# A helical minibinder against a Kribbella HicB family antitoxin

The starting design is a 67-residue helical minibinder that lays its second and third helices across the target, a type II toxin-antitoxin system HicB family antitoxin from Kribbella (possibly a single domain of it).

Target sequence: MTTYEVHVSREGDHWLADVPDLEGTQTYASNLTALDRYVREIVVLAADLPASKAADLTLHWSYDLGDQLVQQANALRAEREELAVKEKQLERETRELATKLTRDLGLSVRDAGPLLGISHQRVSQLRSSAKSGRSARSKTASRETATARRHKPD

Starting binder: GFEEGFKEAEEMKDTGFTRKEALEFYREILREFRKEIGSPEELEEFPELLNYILEIAFANLKKEEAQ

Backbone model:
């Protein structure tokens, strides 16, 4: 996952964004919402990325407005962004382990939850996401009408 | 000037310049804007021109990818 640093300053009535990792990548907007859109578009163009990546870019915003309250705001935003990244990583790792605990070890979601430090409802949600695979394999059971199998209480 | 840059952007929209050509044009206009220094009132609309060029370039990128 590539994070692009975006340095923001105020010039007249416009916000200026600069992306230092990409040569000649600066853009302007009258408000921060529009600035976000333009930054995503120019980064996609400058970094030679697919257009669909614009919405999925990881941007680290910093604002240079030159006083201590702005510095505190920048630090808070940086911390919030870092937490968001860690949250995504934790979700992915938790989903993988929830799948192993319930599928490979055969634990119920109610037992896997405490081991992962989350609710059993959350374990169930994560398993559904991991099991959103295709139902195409169910077509190989076209003879399911004769599913009378021997029960084996092992 | 602004009007010449706007006319060139309209030509880019009609002709389907590559995204790299559009980005190079954007950067040329940006460099002129940063160097203008002496005529802020006439160049007050440069940010609008820059954004227009960017929108065209991104739209052209989407067209290229759809083909």
């Amino acid at each position: 996952m590539t994070t692009y640093e975006v340095h923001v300053s105020r010039e007249g009535d416009h916000w200026l964004a600069d992306v230092p990792d990409l040569e000649g990548t600066q853009t302007y907007a009258s408000n921060l919402t529009a600035l976000d859109r333009y930054v995503r578009e120019i980064v996609v163009l400058a970094a030679d990325l697919p257009a669909s990546k614009a919405a999925d870019l990881t941007l680290h915003w910093s604002y240079d407005l030159g006083d201590q309250l702005v510095q505190q705001a920048n630090a808070l935003r940086a911390e919030r962004e870092e937490l968001a990244v860690k949250e995504k990583q934790l979700e992915r790792e938790t989903r993988e382990l929830a799948t192993k605990l319930t599928r490979d070890l055969g634990l119920s979601v109610r037992d896997a939850g405490p081991l992962l430090g989350i609710s059993h409802q959350r374990v169930s949600q994560l398993r559904s996401s991991a099991k959103s695979g295709r139902s195409a394999r169910s077509k190989t059971a076209s003879r399911e009408t004769a599913t009378a199998r021997r029960h084996k209480p092992d | 000037g602004f009007e010449e840059g706007f006319k060139e952007a309209e030509e880019m929209k009609d002709t389907g310049f590559t995204r790299k050509e559009a980005l190079e044009f954007y950067r040329e206009i940006l460099r002129e804007f940063r160097k203008e220094i002496g005529s802020p009132e006439e160049l007050e609309e440069f940010p609008e021109l820059l954004n227009y060029i960017l929108e065209i370039a991104f739209a052209n990128l989407k067209k290229e990818e759809a083909q």

Binder helix 2 follows a target strand running from Thr25 to Tyr28, and its Arg19 reaches the loop around target Asp48. Helix 3 meets target His14 and Tyr28, then lies along the target helix spanning Arg37 to Ala46. All structures here are computed, and the effect of each substitution is inferred from a model's assessment of the interface, with nothing measured. Each candidate is built on the current lead, initially the starting design, and compared with it.

## The target helix and its neighboring strand

The first candidate combines R34H and F58D, and it is predicted to bind far worse. In the lead, binder Arg34 forms a salt bridge with target Glu11 and a hydrogen bond with Tyr28, while binder Phe58 rests on target Glu41, Val44 and Ala51. The model cannot place this candidate reliably. Histidine has less reach than arginine, and aspartate brings charge to a largely nonpolar patch, so either could be responsible.

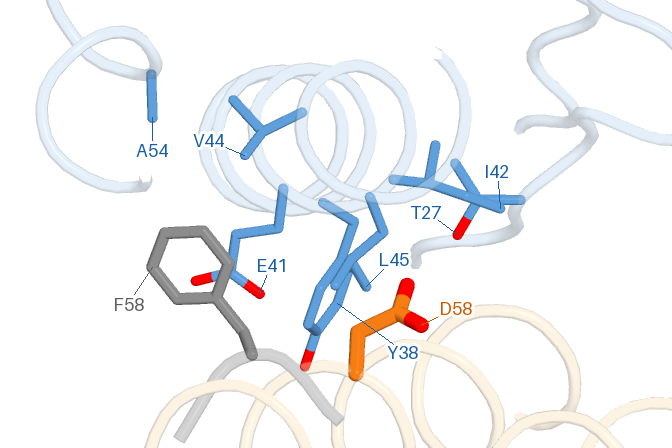
F58D, with the candidate laid onto the earlier pose, showing the old side chain in gray, the new one in orange and target residues including Glu41, Val44 and Leu45 in blue. Each close-up shows one of several predicted models, with close polar atoms joined by dashes; the discussion ignores those that don't recur across predictions.

With R27M and F58A together, predicted binding is much weaker. Binder Arg27 hydrogen-bonds to target Thr25 and to the backbone of Glu23 and Gly24, which a methionine side chain cannot do. Alanine, meanwhile, removes the whole ring at position 58. No dependable complex emerges, and the two effects cannot be separated.

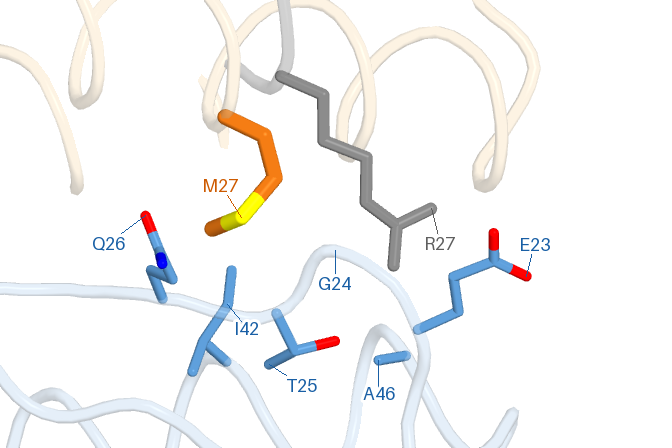
R27M beside target Glu23, Gly24 and Thr25.

L50Y alone is strongly disfavored by the calculation. Binder Leu50 sits against the ring of target Tyr28, and with tyrosine in its place the binder's position becomes uncertain. A plausible reading is that this spot has no room for a larger, rigid side chain with a polar tip.

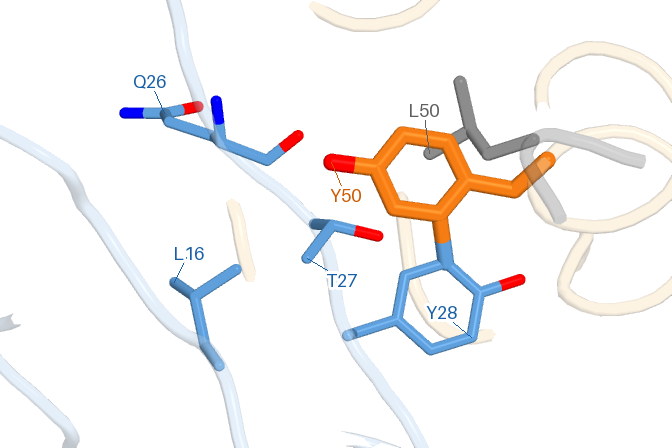
L50Y near target Leu16, Gln26 and Tyr28.

## The polar patch at target Arg37 and Tyr38

The E55D candidate is predicted to bind better, and it becomes the current lead. Binder Glu55 has a salt bridge with target Arg37, and it both hydrogen-bonds to Tyr38 and leans on it. Aspartate, one carbon shorter, keeps the salt bridge and hydrogen bond, gives up the packing and sits near the like-charged target Glu41.

Elsewhere, binder Leu23 gains contact with target Leu45 and Phe58 with Ala54, while some contacts fade, including the hydrogen bond from binder Tyr26 to target Thr27. A less flexible side chain may hold the same polar partners at lower cost, though these mixed changes do not clearly explain the result.

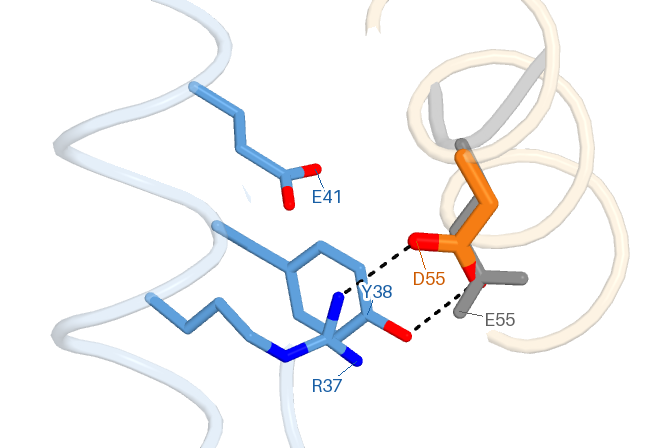
E55D with target Arg37, Tyr38 and Glu41.

## The middle of the interface and its edges

Pairing L30K with L54I gives a large predicted loss. Binder Leu30 lies against target Gln26, and lysine trades that packing for hydrogen bonds to Gln26 and the Gly24 backbone. Binder Leu54 touches target Tyr38 and Ile42, whereas isoleucine keeps only Ile42. Binder Arg27 also loses its bond to Gly24. The new hydrogen bonds may be poor compensation for the lost packing, but neither substitution can be singled out.

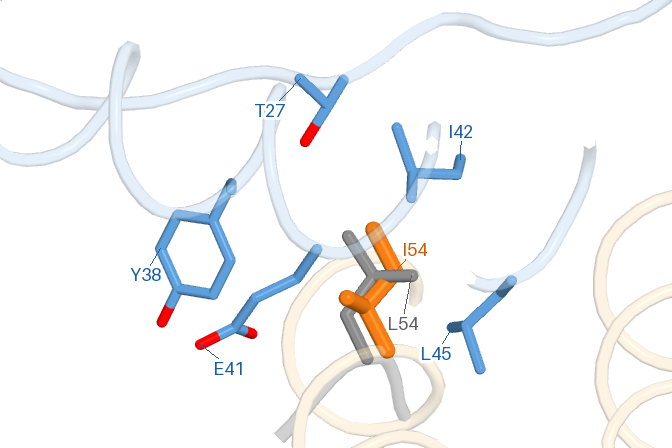
L54I among target Tyr38, Glu41, Ile42 and Leu45.

E44D makes the binder much less likely to bind, by the model. Binder Glu44 lies near the like-charged target Asp13. Aspartate stays near it and adds a hydrogen bond to His14, while binder Asp55 loses its bond to target Tyr38. These shifts hardly account for so large a drop. The same shortening of an acid is favored at position 55 and disfavored here.

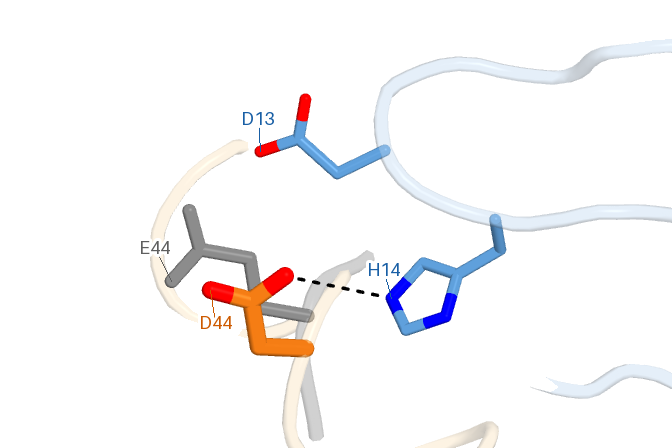
E44D next to target Asp13 and His14.

For F58M, predicted binding is weaker. Methionine still covers target Glu41, Val44 and Ala51, exchanging Ala54 for Leu45. Further away, binder Tyr26 gains contacts with target Thr27 but loses its bond to the Gln26 backbone, and binder Arg34 and Asn51 lose theirs to Tyr28. A flexible nonpolar chain can occupy the patch, but the broad ring may seat the binder better.

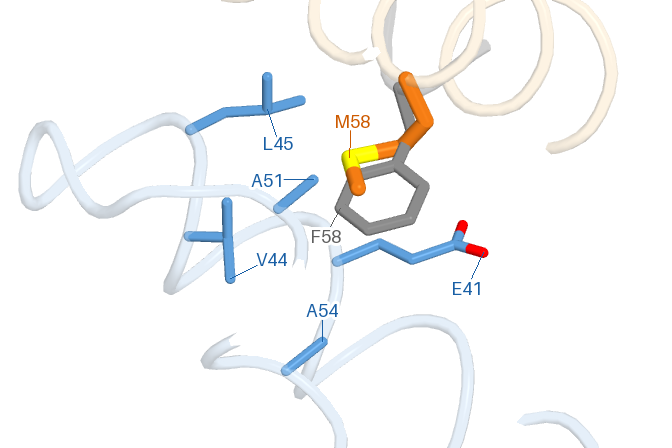
F58M against target Glu41, Val44, Leu45, Ala51 and Ala54.

## Helix 2 along the target strand

A candidate carrying L30N and R34T is predicted to bind far worse. Asparagine stays against target Gln26 and adds a hydrogen bond to its backbone. Threonine, much shorter than arginine, loses the bond to target Tyr28 and only grazes Gln26. Binder Arg27 also lets go of the Gly24 backbone. Lost reach at position 34 is a reasonable suspect, although the pairing leaves this open.

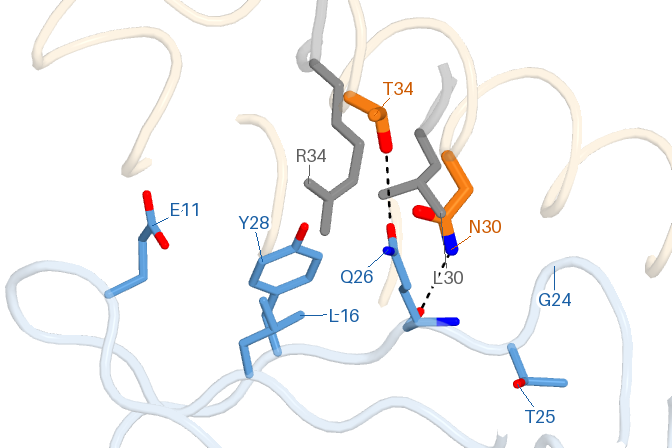
L30N and R34T near target Glu11, Gln26 and Tyr28.

R34E by itself is a large predicted loss. The hydrogen bond to target Tyr28 disappears, glutamate makes only marginal contact with Gln26, and binder Asp55 loses its bond to target Tyr38. The substitution also puts negative charge in the neighborhood of target Glu11. This position appears to want a long, positive hydrogen-bond donor, a description that also excludes threonine and fits histidine poorly.

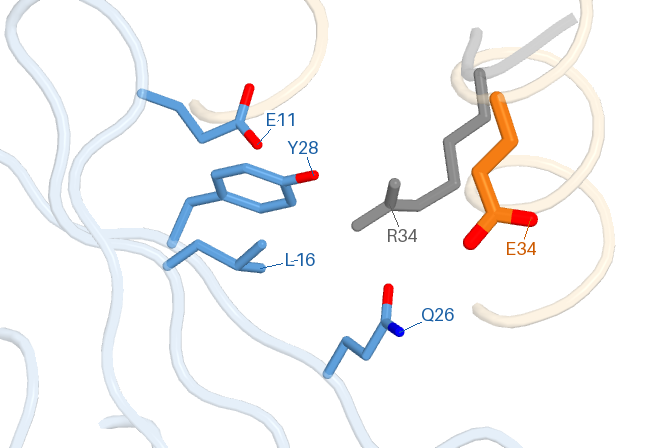
R34E with target Glu11, Leu16, Gln26 and Tyr28.

The calculation strongly disfavors L30I combined with A57F. Isoleucine keeps the contact with target Gln26, and binder Tyr26 regains its bond to target Thr27. Binder Ala57 fits against target Leu45, yet the much larger phenylalanine scarcely meets it. The ring may not fit the space, or the branched isoleucine may suit the helix less well. The contacts do not settle it.

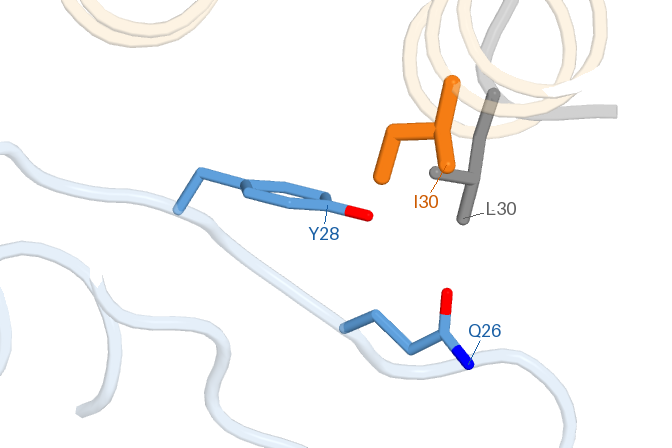
L30I beside target Gln26 and Tyr28.

R27E is predicted to bind much worse. Arginine donates hydrogen bonds to the target backbone at Glu23 and Gly24 and also bonds to Thr25. The glutamate candidate has no trustworthy modelled placement. A carboxylate cannot donate to backbone carbonyls and would bring like charge toward Glu23, so the need for a donor is a likely explanation, consistent with the methionine candidate.

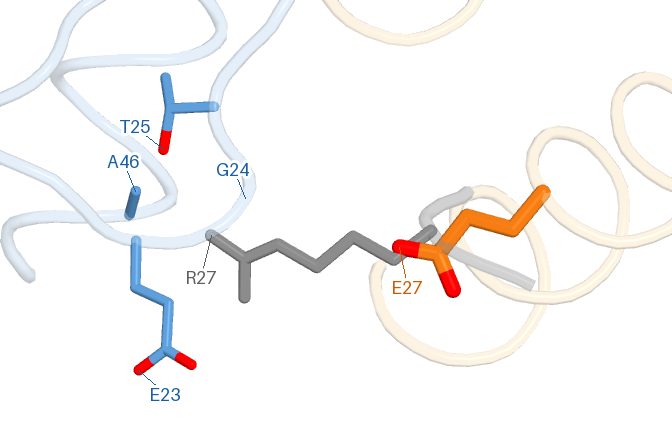
R27E, with the candidate laid onto the earlier pose, near target Glu23, Gly24 and Thr25.

## The end of the target helix

With R19T, the binder is less likely to bind, by the model. In the current lead, binder Arg19 forms a salt bridge with target Asp48, rests on Leu45 and Asp48, and hydrogen-bonds to the backbone of Val44 and Leu49. Threonine merely brushes Leu45, presumably being too short to reach the loop. Binder Leu61 regains contact with target Leu45 and Tyr26 with Thr27, but binder Asp55 loses its bond to target Tyr38.

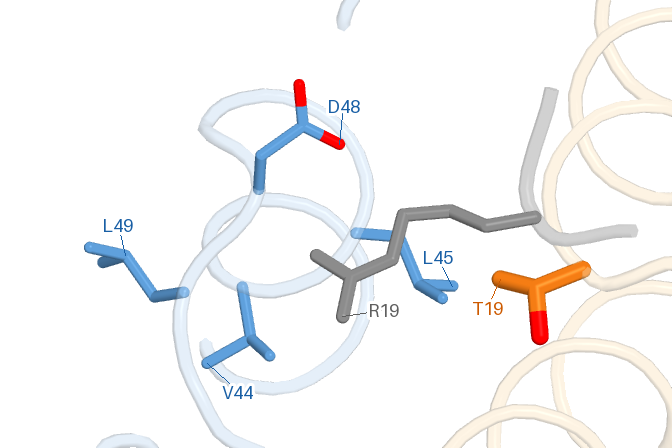
R19T near target Val44, Leu45, Asp48 and Leu49.

Predicted binding is far weaker with F58K. The ring's contacts with target Glu41, Val44, Ala51 and Ala54 give way to a complex the model cannot resolve with confidence. Although lysine could in principle pair with Glu41, this patch seems to need nonpolar coverage. That would fit the milder loss with methionine and the results for candidates containing aspartate or alanine here.

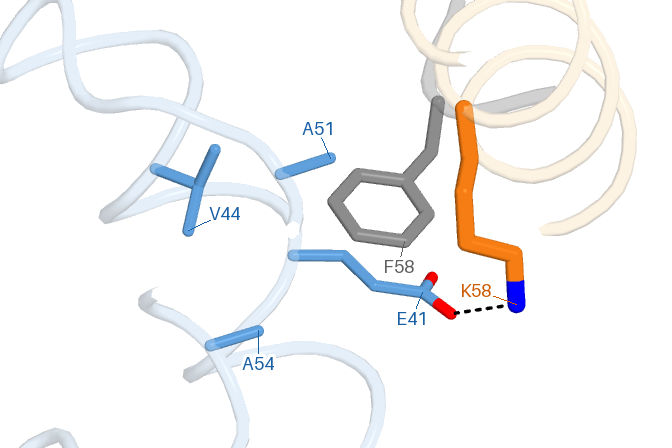
F58K with target Glu41, Val44, Ala51 and Ala54.

## Around target His14 and Tyr28

P47A together with E48K gives a predicted gain, and this candidate, which retains E55D, becomes the current lead. Binder Pro47 presses on target His14 and Tyr28. Alanine touches them only lightly, and binder Leu43 now packs against both. Neither glutamate nor lysine at position 48 has a persistent target contact.

Removing proline may let helix 3 settle so that Leu43 can reach the two rings. Lysine may also help at a distance, since both proteins are rich in acidic residues here. Neither substitution is tested alone, so the credit belongs to the pair.

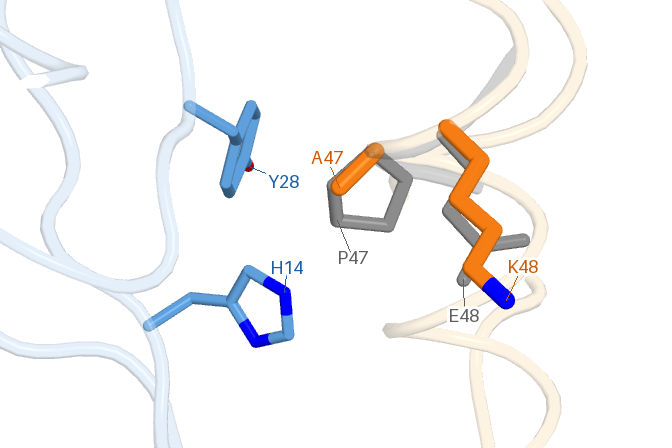
P47A and E48K with target His14 and Tyr28.

## The target loops and the helix between them

The candidate with R27H and E65L is predicted to bind worse. Histidine keeps the packing and backbone hydrogen bond at target Gly24 but loses Glu23 and Thr25, consistent with a shorter donor doing part of arginine's job. Binder Glu65 lies against target Pro50 and Ala51 and bonds to the Ala51 backbone, whereas leucine retains only the packing on Ala51. Both positions give up polar contacts, and either could contribute.

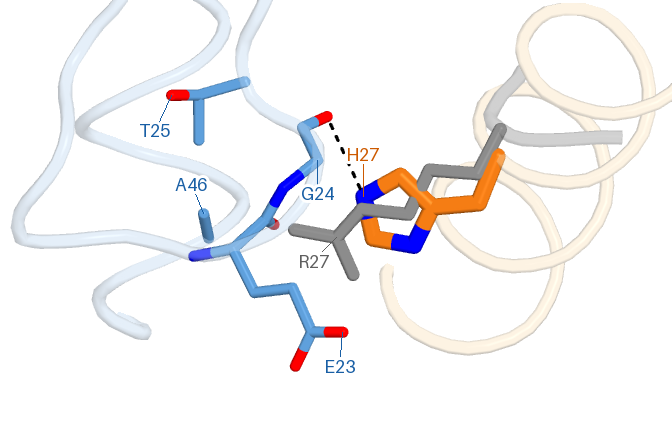
R27H beside target Glu23, Gly24 and Thr25.

L23F plus L54F is disfavored by the calculation. Both rings touch more of the target: Phe23 adds Ile42 to Leu45 and Ala46, and Phe54 adds Glu41 and Leu45 to Tyr38 and Ile42. Binder Lys20 also gains a salt bridge with target Asp48. However, binder Arg19 loses its bond to the Val44 backbone and its packing on Leu45 and Asp48. The combined bulk may disturb the fit, so touching more residues need not improve a design.

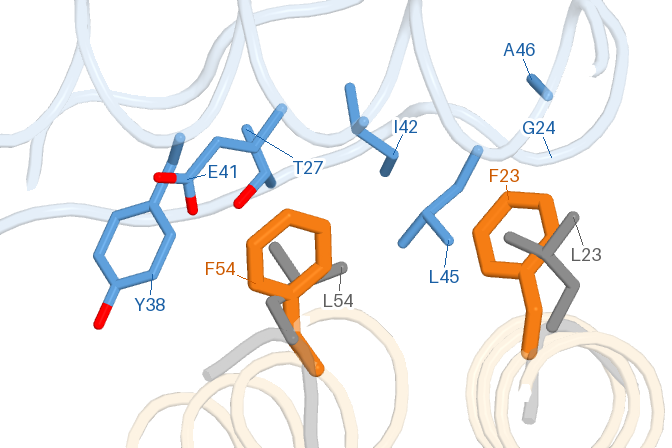
L23F and L54F around target Tyr38, Ile42, Leu45 and Ala46.

## What this target wants from a binder

The best design overall carries E55D, P47A and E48K. It is predicted to bind far better than the start, with a confidently modelled interface.

Final binder: GFEEGFKEAEEMKDTGFTRKEALEFYREILREFRKEIGSPEELEEFAKLLNYILDIAFANLKKEEAQ

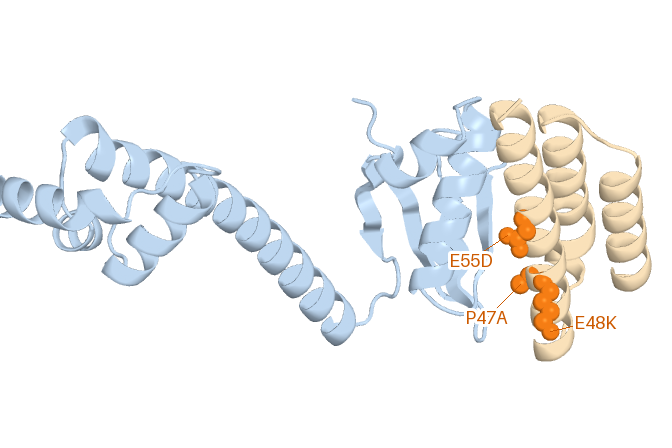
The final complex, with the target in pale blue, the binder in pale orange and side chains that differ from the start as orange spheres.

The predictions favor long, positive hydrogen-bond donors at three binder positions: Arg19 at the target's Asp48 loop, Arg27 at Glu23 to Thr25, and Arg34 at Glu11 and Tyr28. They prefer a short acid at 55, facing target Arg37 and Tyr38, but glutamate over aspartate at 44.

For packing, they favor phenylalanine at 58 over the target's Val44 and Ala51 patch and leucine at 50 against Tyr28. Ala47 with Lys48 is preferred as a pair, with Leu43 covering target His14 and Tyr28. Binder Leu23, Leu30, Leu54, Ala57 and Glu65 look worth keeping, though they are only changed in combinations. Binder Tyr26 and Asn51 bond to the target strand's backbone and remain untested.

By these calculations, the things to avoid are shortening or reversing the charge of the arginines, putting charge at 58, and crowding aromatic rings into sites already filled by leucine or alanine.